The target is the spliceosomal protein DIB1, from Dikarya.

Target sequence: MSYFLPHLPSGWHVDEAIKSEEDRVVVLRFGHDWDSQCMMMDETLYSVAEKVQNFAVIYLVDITEVPDFNKMYELYDPCTVMFFYRNKHIMIDLGTGNNNKI

Starting minibinder: SDDDEEVDEEIIDFLEELNDLIALAKKRGDKKLAKEFKLEGAEILAYFKQYKKTGDKKILKKLKKLKKKIESTESFKEIIKILAEFLAQ

Here is the predicted structure of the unmutated complex.
Amino acid sequence: MSYFLPHLPSGWHVDEAIKSEEDRVVVLRFGHDWDSQCMMMDETLYSVAEKVQNFAVIYLVDITEVPDFNKMYELYDPCTVMFFYRNKHIMIDLGTGNNNKI
Amino acid sequence: SDDDEEVDEEIIDFLEELNDLIALAKKRGDKKLAKEFKLEGAEILAYFKQYKKTGDKKILKKLKKLKKKIESTESFKEIIKILAEFLAQ
């Protein structure tokens, strides 16, 4: 499933993707396509990608190839999903106590 | 399991419904409603992917409660009728 989702190959591409979406929520999966948690997440994200295209766009980011955000967003988990709207990281309260990263 | 597949399809269908309603709200020039549905859609999506990651039934319960809350609003009821009328033409 990771193969069929678009990848952002640099920090510049990540910034441009977030900046260019004036109307849609940008969903970024940080991790690795070979990671088992990422593989499961990417299957779920792929199942909805077309069906949410009017309000969301989904991109994959390899945290080794693109290390630019690792410290800033504390990307220590193998699989992190973040949501951005109008060039801002948005918090979504899941009731788990970790609302910034899912 | 068959129960998990029914839940998945229910949530995915609701996301797709919100997707269509956002497009309709935009076409009608209702930017406030489009933004409201967009943020609610993002919240449903966040619950869904977390439920799929963890299997946590508490997250599913919160998701379904939010879905029912959205469906019960007058703004949702009004625009869904408009969508149905356009599709019937």
């Amino acid at each position: 499933m990771s193969y069929f989702l678009p990848h952002l190959p640099s920090g510049w591409h990540v910034d441009e993707a977030i900046k260019s979406e004036e109307d849609r929520v940008v969903v970024l999966r940080f991790g690795h396509d070979w990671d088992s948690q990422c593989m499961m997440m990417d299957e779920t994200l792929y199942s909805v990608a077309e069906k949410v295209q009017n309000f969301a766009v989904i991109y994959l980011v390899d945290i080794t190839e693109v290390p630019d955000f690792n410290k800033m967003y504390e990307l220590y988990d193998p699989c992190t999903v973040m949501f951005f709207y109008r060039n801002k990281h948005i918090m979504i309260d899941l009731g788990t106590g970790n609302n910034n990263k899912i | 399991s068959d129960d998990d597949e029914e839940v998945d399809e229910e949530i995915i269908d609701f996301l797709e419904e919100l997707n269509d309603l956002i497009a309709l709200a935009k076409k009608r020039g209702d930017k406030k409603l489009a933004k409201e549905f967009k943020l609610e859609g993002a919240e449903i999506l966040a619950y869904f992917k977390q439920y799929k990651k963890t299997g946590d039934k508490k997250i599913l319960k919160k998701l379904k409660k939010l879905k029912k809350k959205i469906e019960s609003t007058e703004s949702f009821k009004e625009i869904i009728k408009i969508l149905a009328e356009f599709l019937a033409q």

Every structure and every verdict on binding here is computed, not measured.

Q: Does the G41L mutant bind more tightly or more loosely than the starting design, our first incumbent?

A: Far more loosely, the prediction says. Gly41, in the binder's second helix, only grazes the target's Phe55, and with leucine there no reliable complex emerges. Glycine has no side chain, so it may be allowing a close approach that leucine blocks.

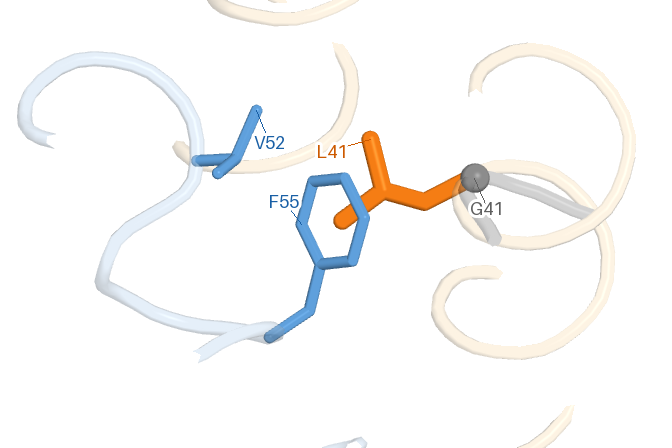
G41L overlaid on the earlier pose by target Val52 and Phe55, with the old residue gray, the new one orange and target residues blue. In every panel, a dashed line is a polar contact in that particular model; only those that persist from model to model count as bonds in the text.

Q: What does A42G do to the strength of the complex?

A: It weakens the predicted complex sharply. The binder's Ala42 rests against Val25 on a target strand, and the glycine mutant finds no convincing fit. Losing the methyl group probably costs both that nonpolar contact and some helix stability.

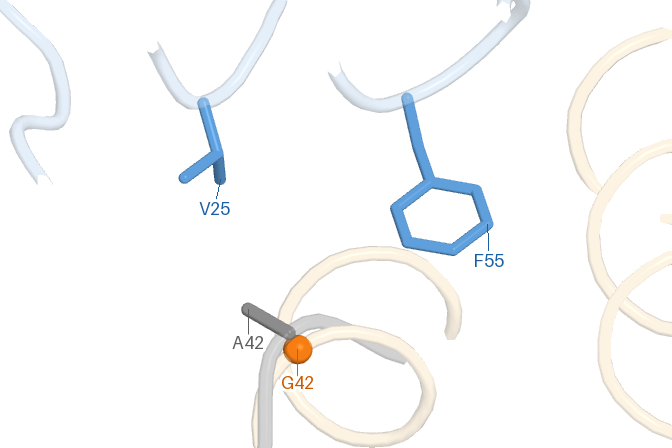
A42G overlaid on the earlier pose, with target Val25 and Phe55.

Q: How would F48S change the binder's engagement with the target?

A: Modelled engagement becomes much weaker. The ring of the binder's Phe48 lies against Thr44 and Val48 on a target helix, whereas the serine mutant cannot be placed with confidence. A small polar side chain is likely a poor substitute for that greasy ring.

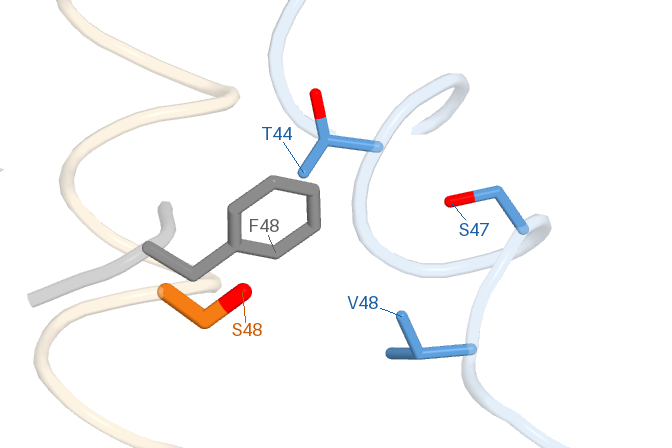
F48S overlaid on the earlier pose, with target Thr44, Ser47 and Val48.

Q: Is G41A predicted to improve on the incumbent?

A: No, it is a big step backward. Alanine, like leucine, leaves the binding pose uncertain. If even a methyl group is too much, the space between the binder's Gly41 and the target's Phe55 is presumably very tight.

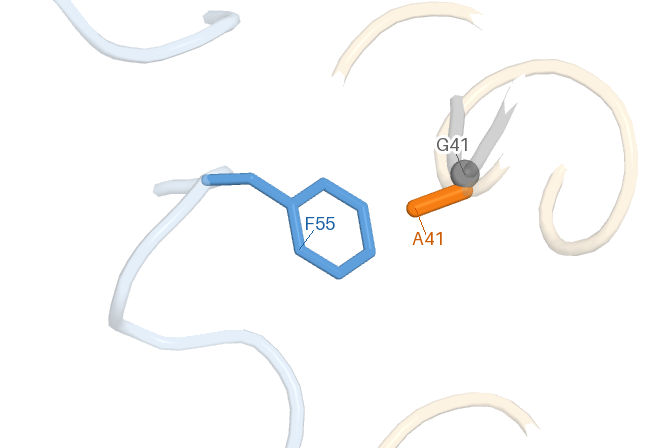
G41A overlaid on the earlier pose, with target Phe55.

Q: Does E16D confer improved recognition of the target?

A: No, predicted recognition gets far worse. Glu16, in the binder's first helix, leans on the target's Lys51, and the aspartate mutant has no dependable pose. Aspartate keeps the charge but is shorter and less comfortable in a helix. Either could matter, though the contact alone hardly explains so large a drop.

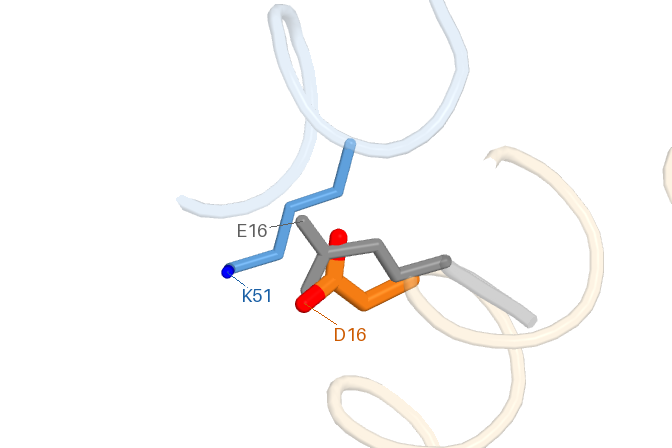
E16D shown with target Lys51.

Q: Is the F48Y mutant a tighter or a looser binder than the incumbent?

A: It is predicted to be much looser. Tyrosine keeps the ring that meets the target's Thr44 and Val48 and adds only a hydroxyl, yet no trustworthy complex forms. Together with serine, this suggests that the spot needs a fully nonpolar side chain of the right size.

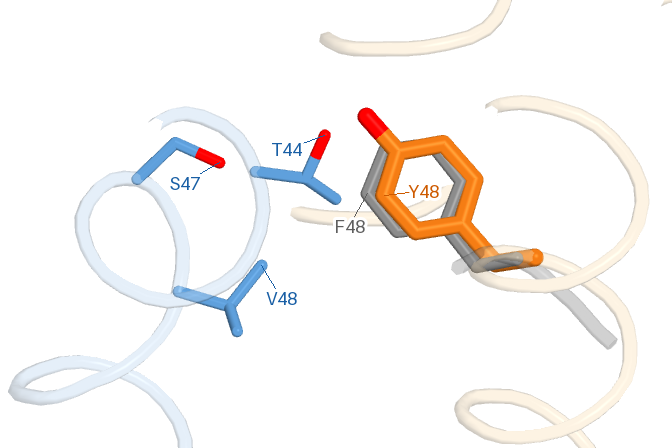
F48Y overlaid on the earlier pose, with target Thr44, Ser47 and Val48.

Q: What effect does K26R have on the strength of the complex?

A: It strengthens the modelled complex. Lys26, in the binder's first helix, only brushes the target's loop residues Asp23 and Asn54. Arginine hydrogen bonds to the backbone of both and forms a salt bridge with Asp23, probably because its long side chain ends in a broad fan of hydrogen bond donors. Elsewhere, the binder's Lys38 gains a hydrogen bond to target Tyr85, and its Lys62 gains one to the backbone of target Leu94. This mutant becomes the incumbent.

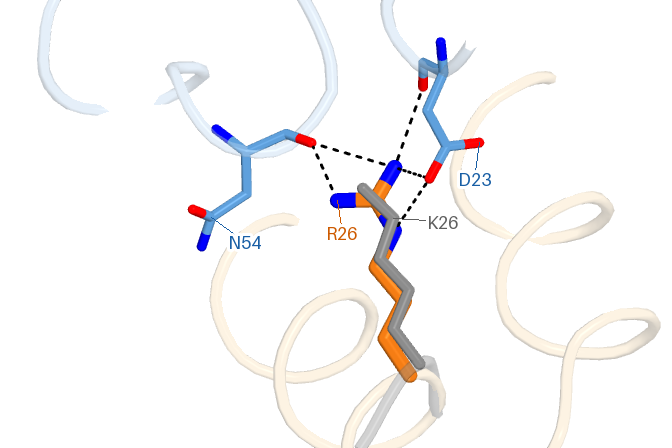
K26R shown with target Asp23 and Asn54.

Q: How would N19M alter engagement with the target?

A: It greatly weakens predicted engagement. Asn19, in the binder's first helix, hydrogen bonds to the backbone of the target's Lys51, Gln53 and Asn54, and nestles against Val52 and Phe55. Methionine has no amide to make those side-chain bonds, which may be why the mutant has no settled pose.

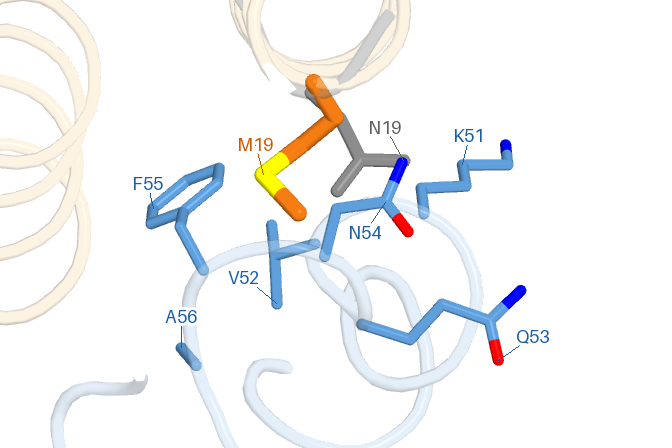
N19M overlaid on the earlier pose, with the target stretch from Lys51 to Ala56.

Q: Is Q50I expected to be an improvement on the incumbent?

A: No, it falls far behind. Gln50, in the binder's second helix, sits against Leu94 in a target loop. A hydrophobic residue might seem a natural partner for leucine, but isoleucine yields no reliable complex. Its branched shape may fit less well than the flexible, polar-tipped glutamine.

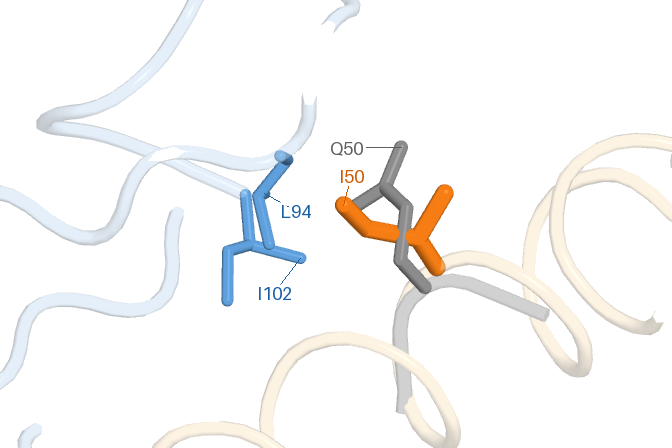
Q50I shown with target Leu94 and Ile102.

Q: Does N19Q improve recognition of the target?

A: No, computed recognition worsens dramatically. Glutamine offers the same amide as the binder's Asn19, one carbon farther out, and still no credible pose appears. Hydrogen bonding to the target backbone around Lys51, Gln53 and Asn54 seems to require the right reach as well as the right chemistry.

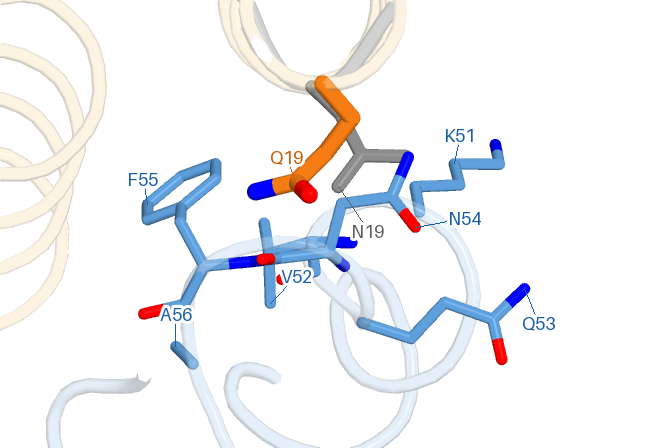
N19Q overlaid on the earlier pose, with target Lys51 through Ala56.

Q: Does the Q50L mutant hold the target more tightly or more loosely than the incumbent?

A: Much more loosely, by prediction. Leucine also fails to give a convincing complex in place of the glutamine beside target Leu94. Since leucine suits helices well, the trouble shared with isoleucine more likely lies in branched bulk or the missing polar tip.

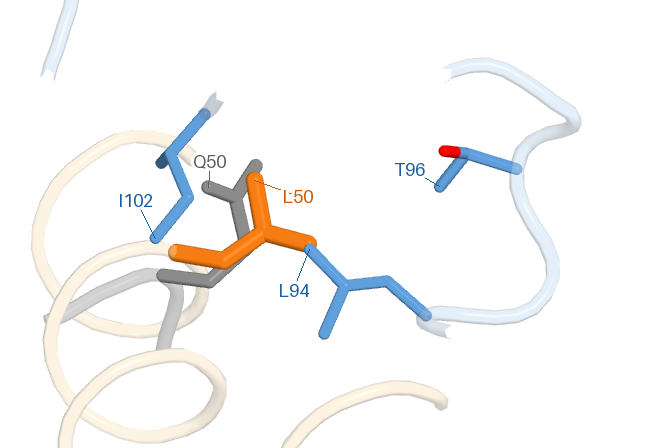
Q50L shown with target Leu94, Thr96 and Ile102.

Q: What does K52Y do to the strength of the complex?

A: It is predicted to weaken it severely. The binder's Lys52 lies against Thr44 on the target helix, and the tyrosine mutant cannot be placed reliably. A rigid ring may not fit where a flexible chain does, or the lost charge may matter. The contacts do not settle which.

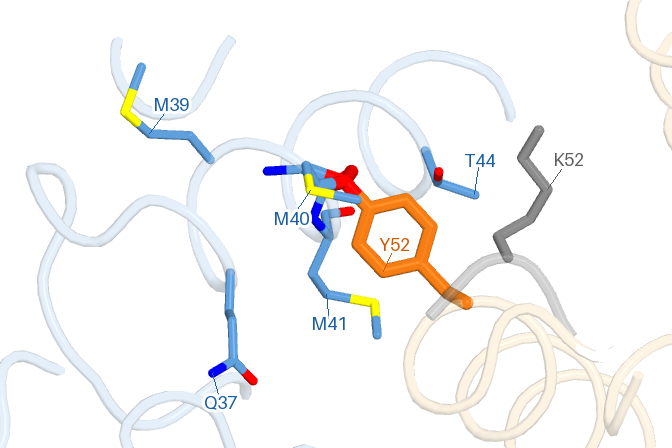
K52Y shown with target Met40, Met41 and Thr44.

Q: How would A42D affect the binder's engagement?

A: Modelled engagement drops steeply, and no clear pose remains. Aspartate would put a charge where the binder's Ala42 meets the target's nonpolar Val25. With glycine also faring badly, the position appears to prefer a small, nonpolar residue that supports the helix.

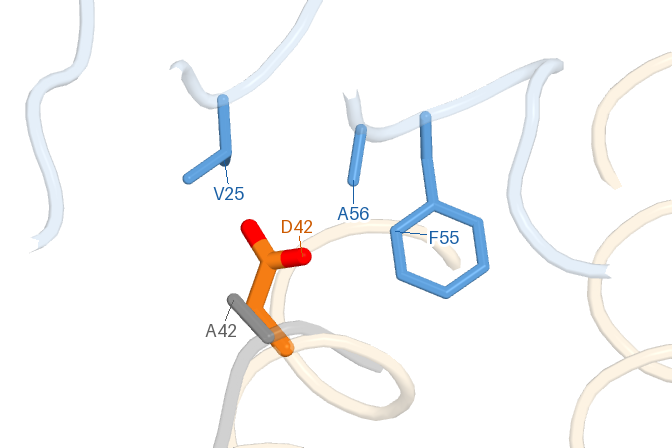
A42D overlaid on the earlier pose, with target Val25, Phe55 and Ala56.

Q: Is K35E predicted to improve on the incumbent?

A: Yes, it is an improvement. In the incumbent, Lys35 of the binder's second helix makes only glancing contact with the target's Tyr85. Glutamate rests against that tyrosine, hydrogen bonds to it and forms a salt bridge with the neighboring Arg86. Facing a positive target residue with a negative charge plausibly explains the gain, which comes even though binder Lys62 loses its bond to the target's Leu94 backbone. The new incumbent carries K26R and K35E.

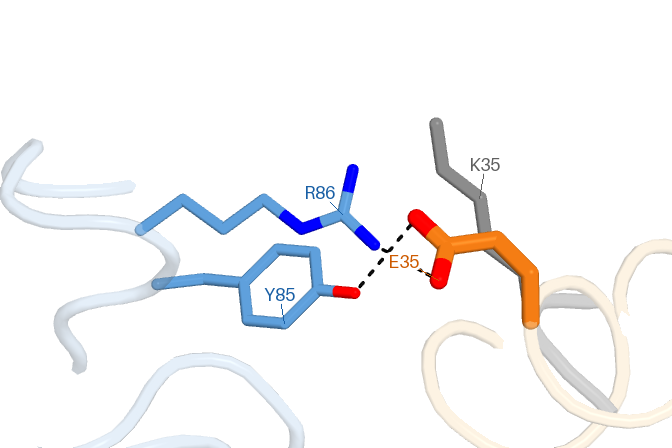
K35E shown with target Tyr85 and Arg86.

Q: Does Q50A confer better recognition of the target?

A: No, predicted recognition worsens, though less drastically than with isoleucine or leucine. Alanine gives up glutamine's contact with target Leu94 and touches target Ile102 instead, as the binder's Lys53 now does too. A small residue seems easier to accommodate than a branched one, but none of these nonpolar replacements matches glutamine.

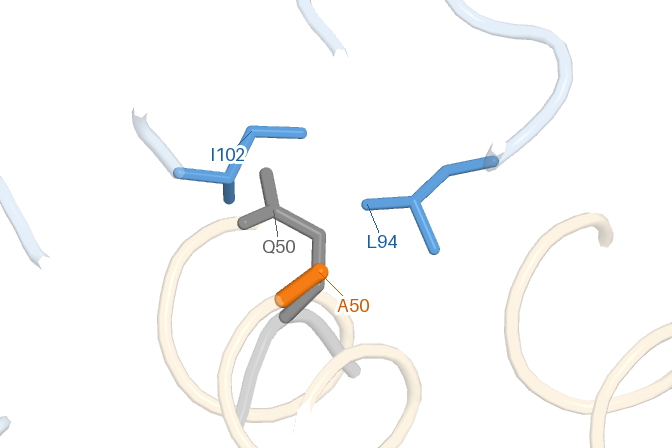
Q50A shown with target Leu94 and Ile102.

Q: Would the N19I mutant bind more tightly or more loosely than the incumbent?

A: Far more loosely, according to the prediction, and without a dependable pose. Isoleucine's side chain cannot hydrogen bond to the target backbone at Lys51, Gln53 or Asn54. As with methionine and glutamine, the likely problem is the loss of a short amide in just the right place.

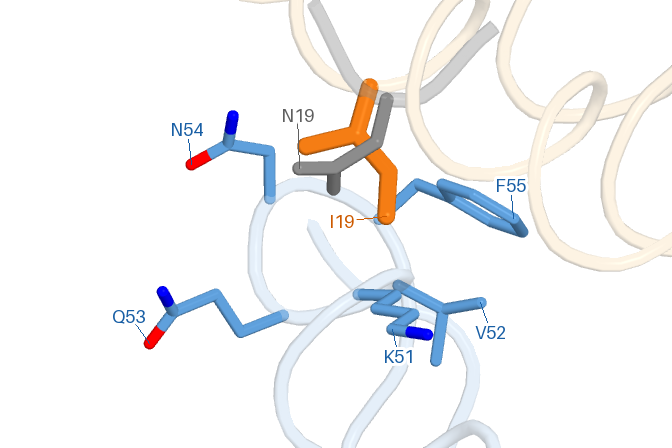
N19I overlaid on the earlier pose, with target Lys51 through Phe55.

Q: What does A46M do to the strength of the complex?

A: It strengthens the predicted complex. Ala46, in the binder's second helix, touches the target's Phe83 and Ile92. Methionine keeps both contacts and extends to Ile90 and Met91, so its long, flexible side chain probably fills a hydrophobic patch that alanine leaves partly empty. The binder's Tyr47 also gains contact with target Ile92, while its Ala42 loses touch with target Val25. A46M joins K26R and K35E in the incumbent.

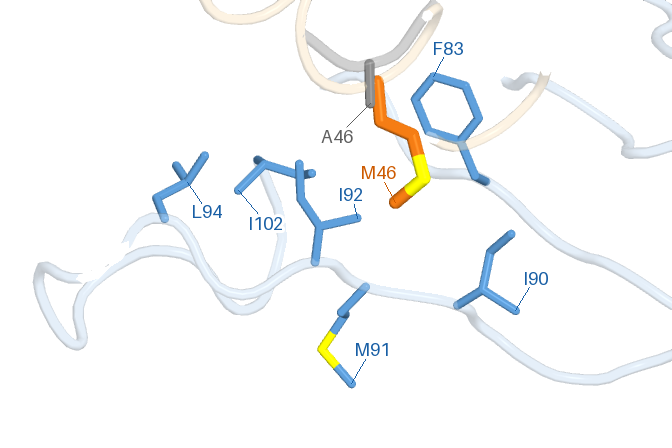
A46M shown with target Phe83, Ile90, Met91 and Ile92.

Q: How would K49V change engagement with the target?

A: It leaves modelled engagement about the same. The binder's Lys49 lies against the target's Met41, Val81, Phe83 and Ile102, and hydrogen bonds to the Ile102 backbone. Valine keeps the nonpolar contacts without that bond. Binder Lys53 gains contact with target Ile102, while binder Arg26, Met46 and Tyr47 each give up an interaction. The lysine's carbon chain may matter more than its charge. The incumbent stays.

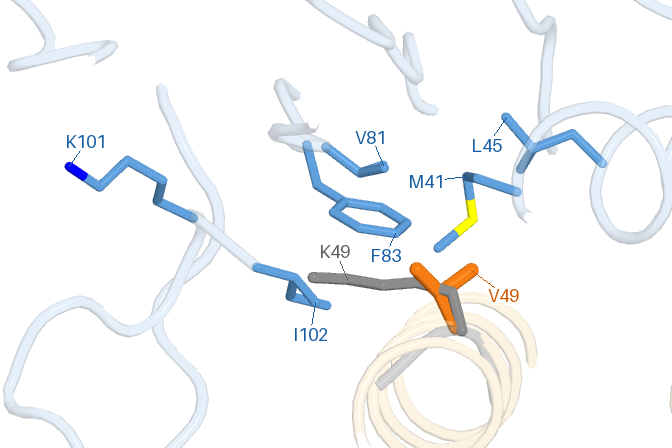
K49V shown with target Met41, Val81, Phe83 and Ile102.

Q: Is K49L predicted to be an improvement on the incumbent?

A: No, the two are roughly equal. Leucine still touches the target's Met41, Phe83 and Ile102, trades target Val81 for target Leu45, and lacks lysine's backbone hydrogen bond. Binder Lys53 again reaches target Ile102, and binder Met46 loses target Met91. As with valine, nonpolar contact appears to be enough here, and the incumbent keeps its lysine.

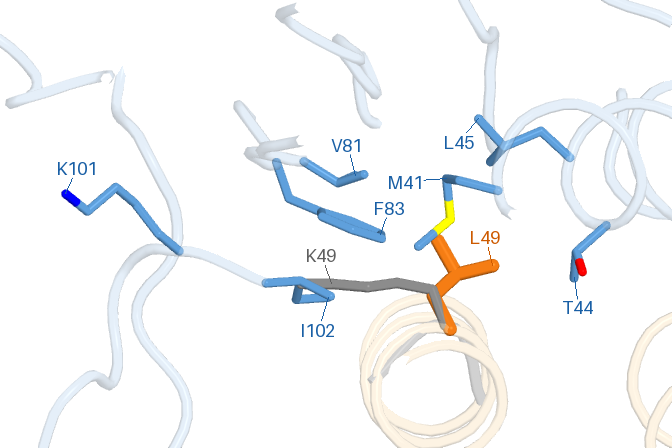
K49L shown with target Met41, Leu45, Phe83 and Ile102.

The best design overall carries K26R, K35E and A46M. It is predicted to bind far better than the starting design, with a confidently modelled interface.

Final sequence: SDDDEEVDEEIIDFLEELNDLIALARKRGDKKLAEEFKLEGAEILMYFKQYKKTGDKKILKKLKKLKKKIESTESFKEIIKILAEFLAQ

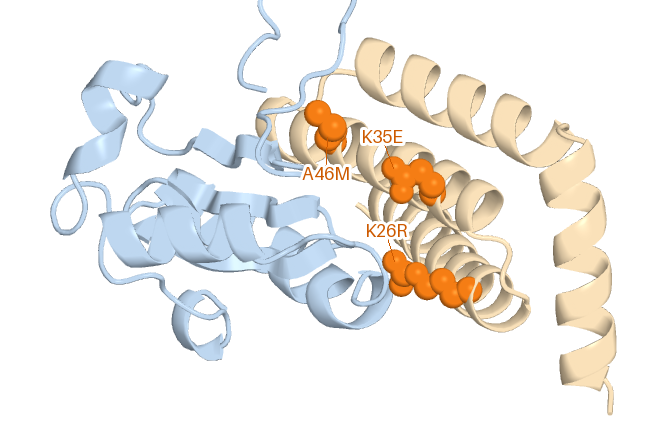
The whole final complex, with the target pale blue, the binder pale orange and the side chains that differ from the start as orange spheres.

So what does DIB1 want from a binder? The predictions favor nonpolar contact along the binder's second helix. Phe48 covers the target's Thr44 and Val48, and Met46 reaches across the target's Phe83, Ile90, Met91 and Ile92. Binder position 49 needs less precision, with lysine, valine and leucine all faring similarly.

Around that core, they favor well-placed polar groups. The binder's Asn19 bonds to the target backbone at Lys51, Gln53 and Asn54, its Arg26 reaches the backbone at Asp23 and Asn54, and its Glu35 pairs with the target's Tyr85 and Arg86. The binder's Glu16, Gln50 and Lys52 also outperform every replacement tried.

The predictions argue against adding a side chain at binder Gly41, putting glycine or aspartate at Ala42, or placing branched hydrophobic residues at position 50. Even conservative-looking swaps deserve caution: E16D, N19Q and F48Y each change the chemistry only a little, and each is predicted to bind far worse.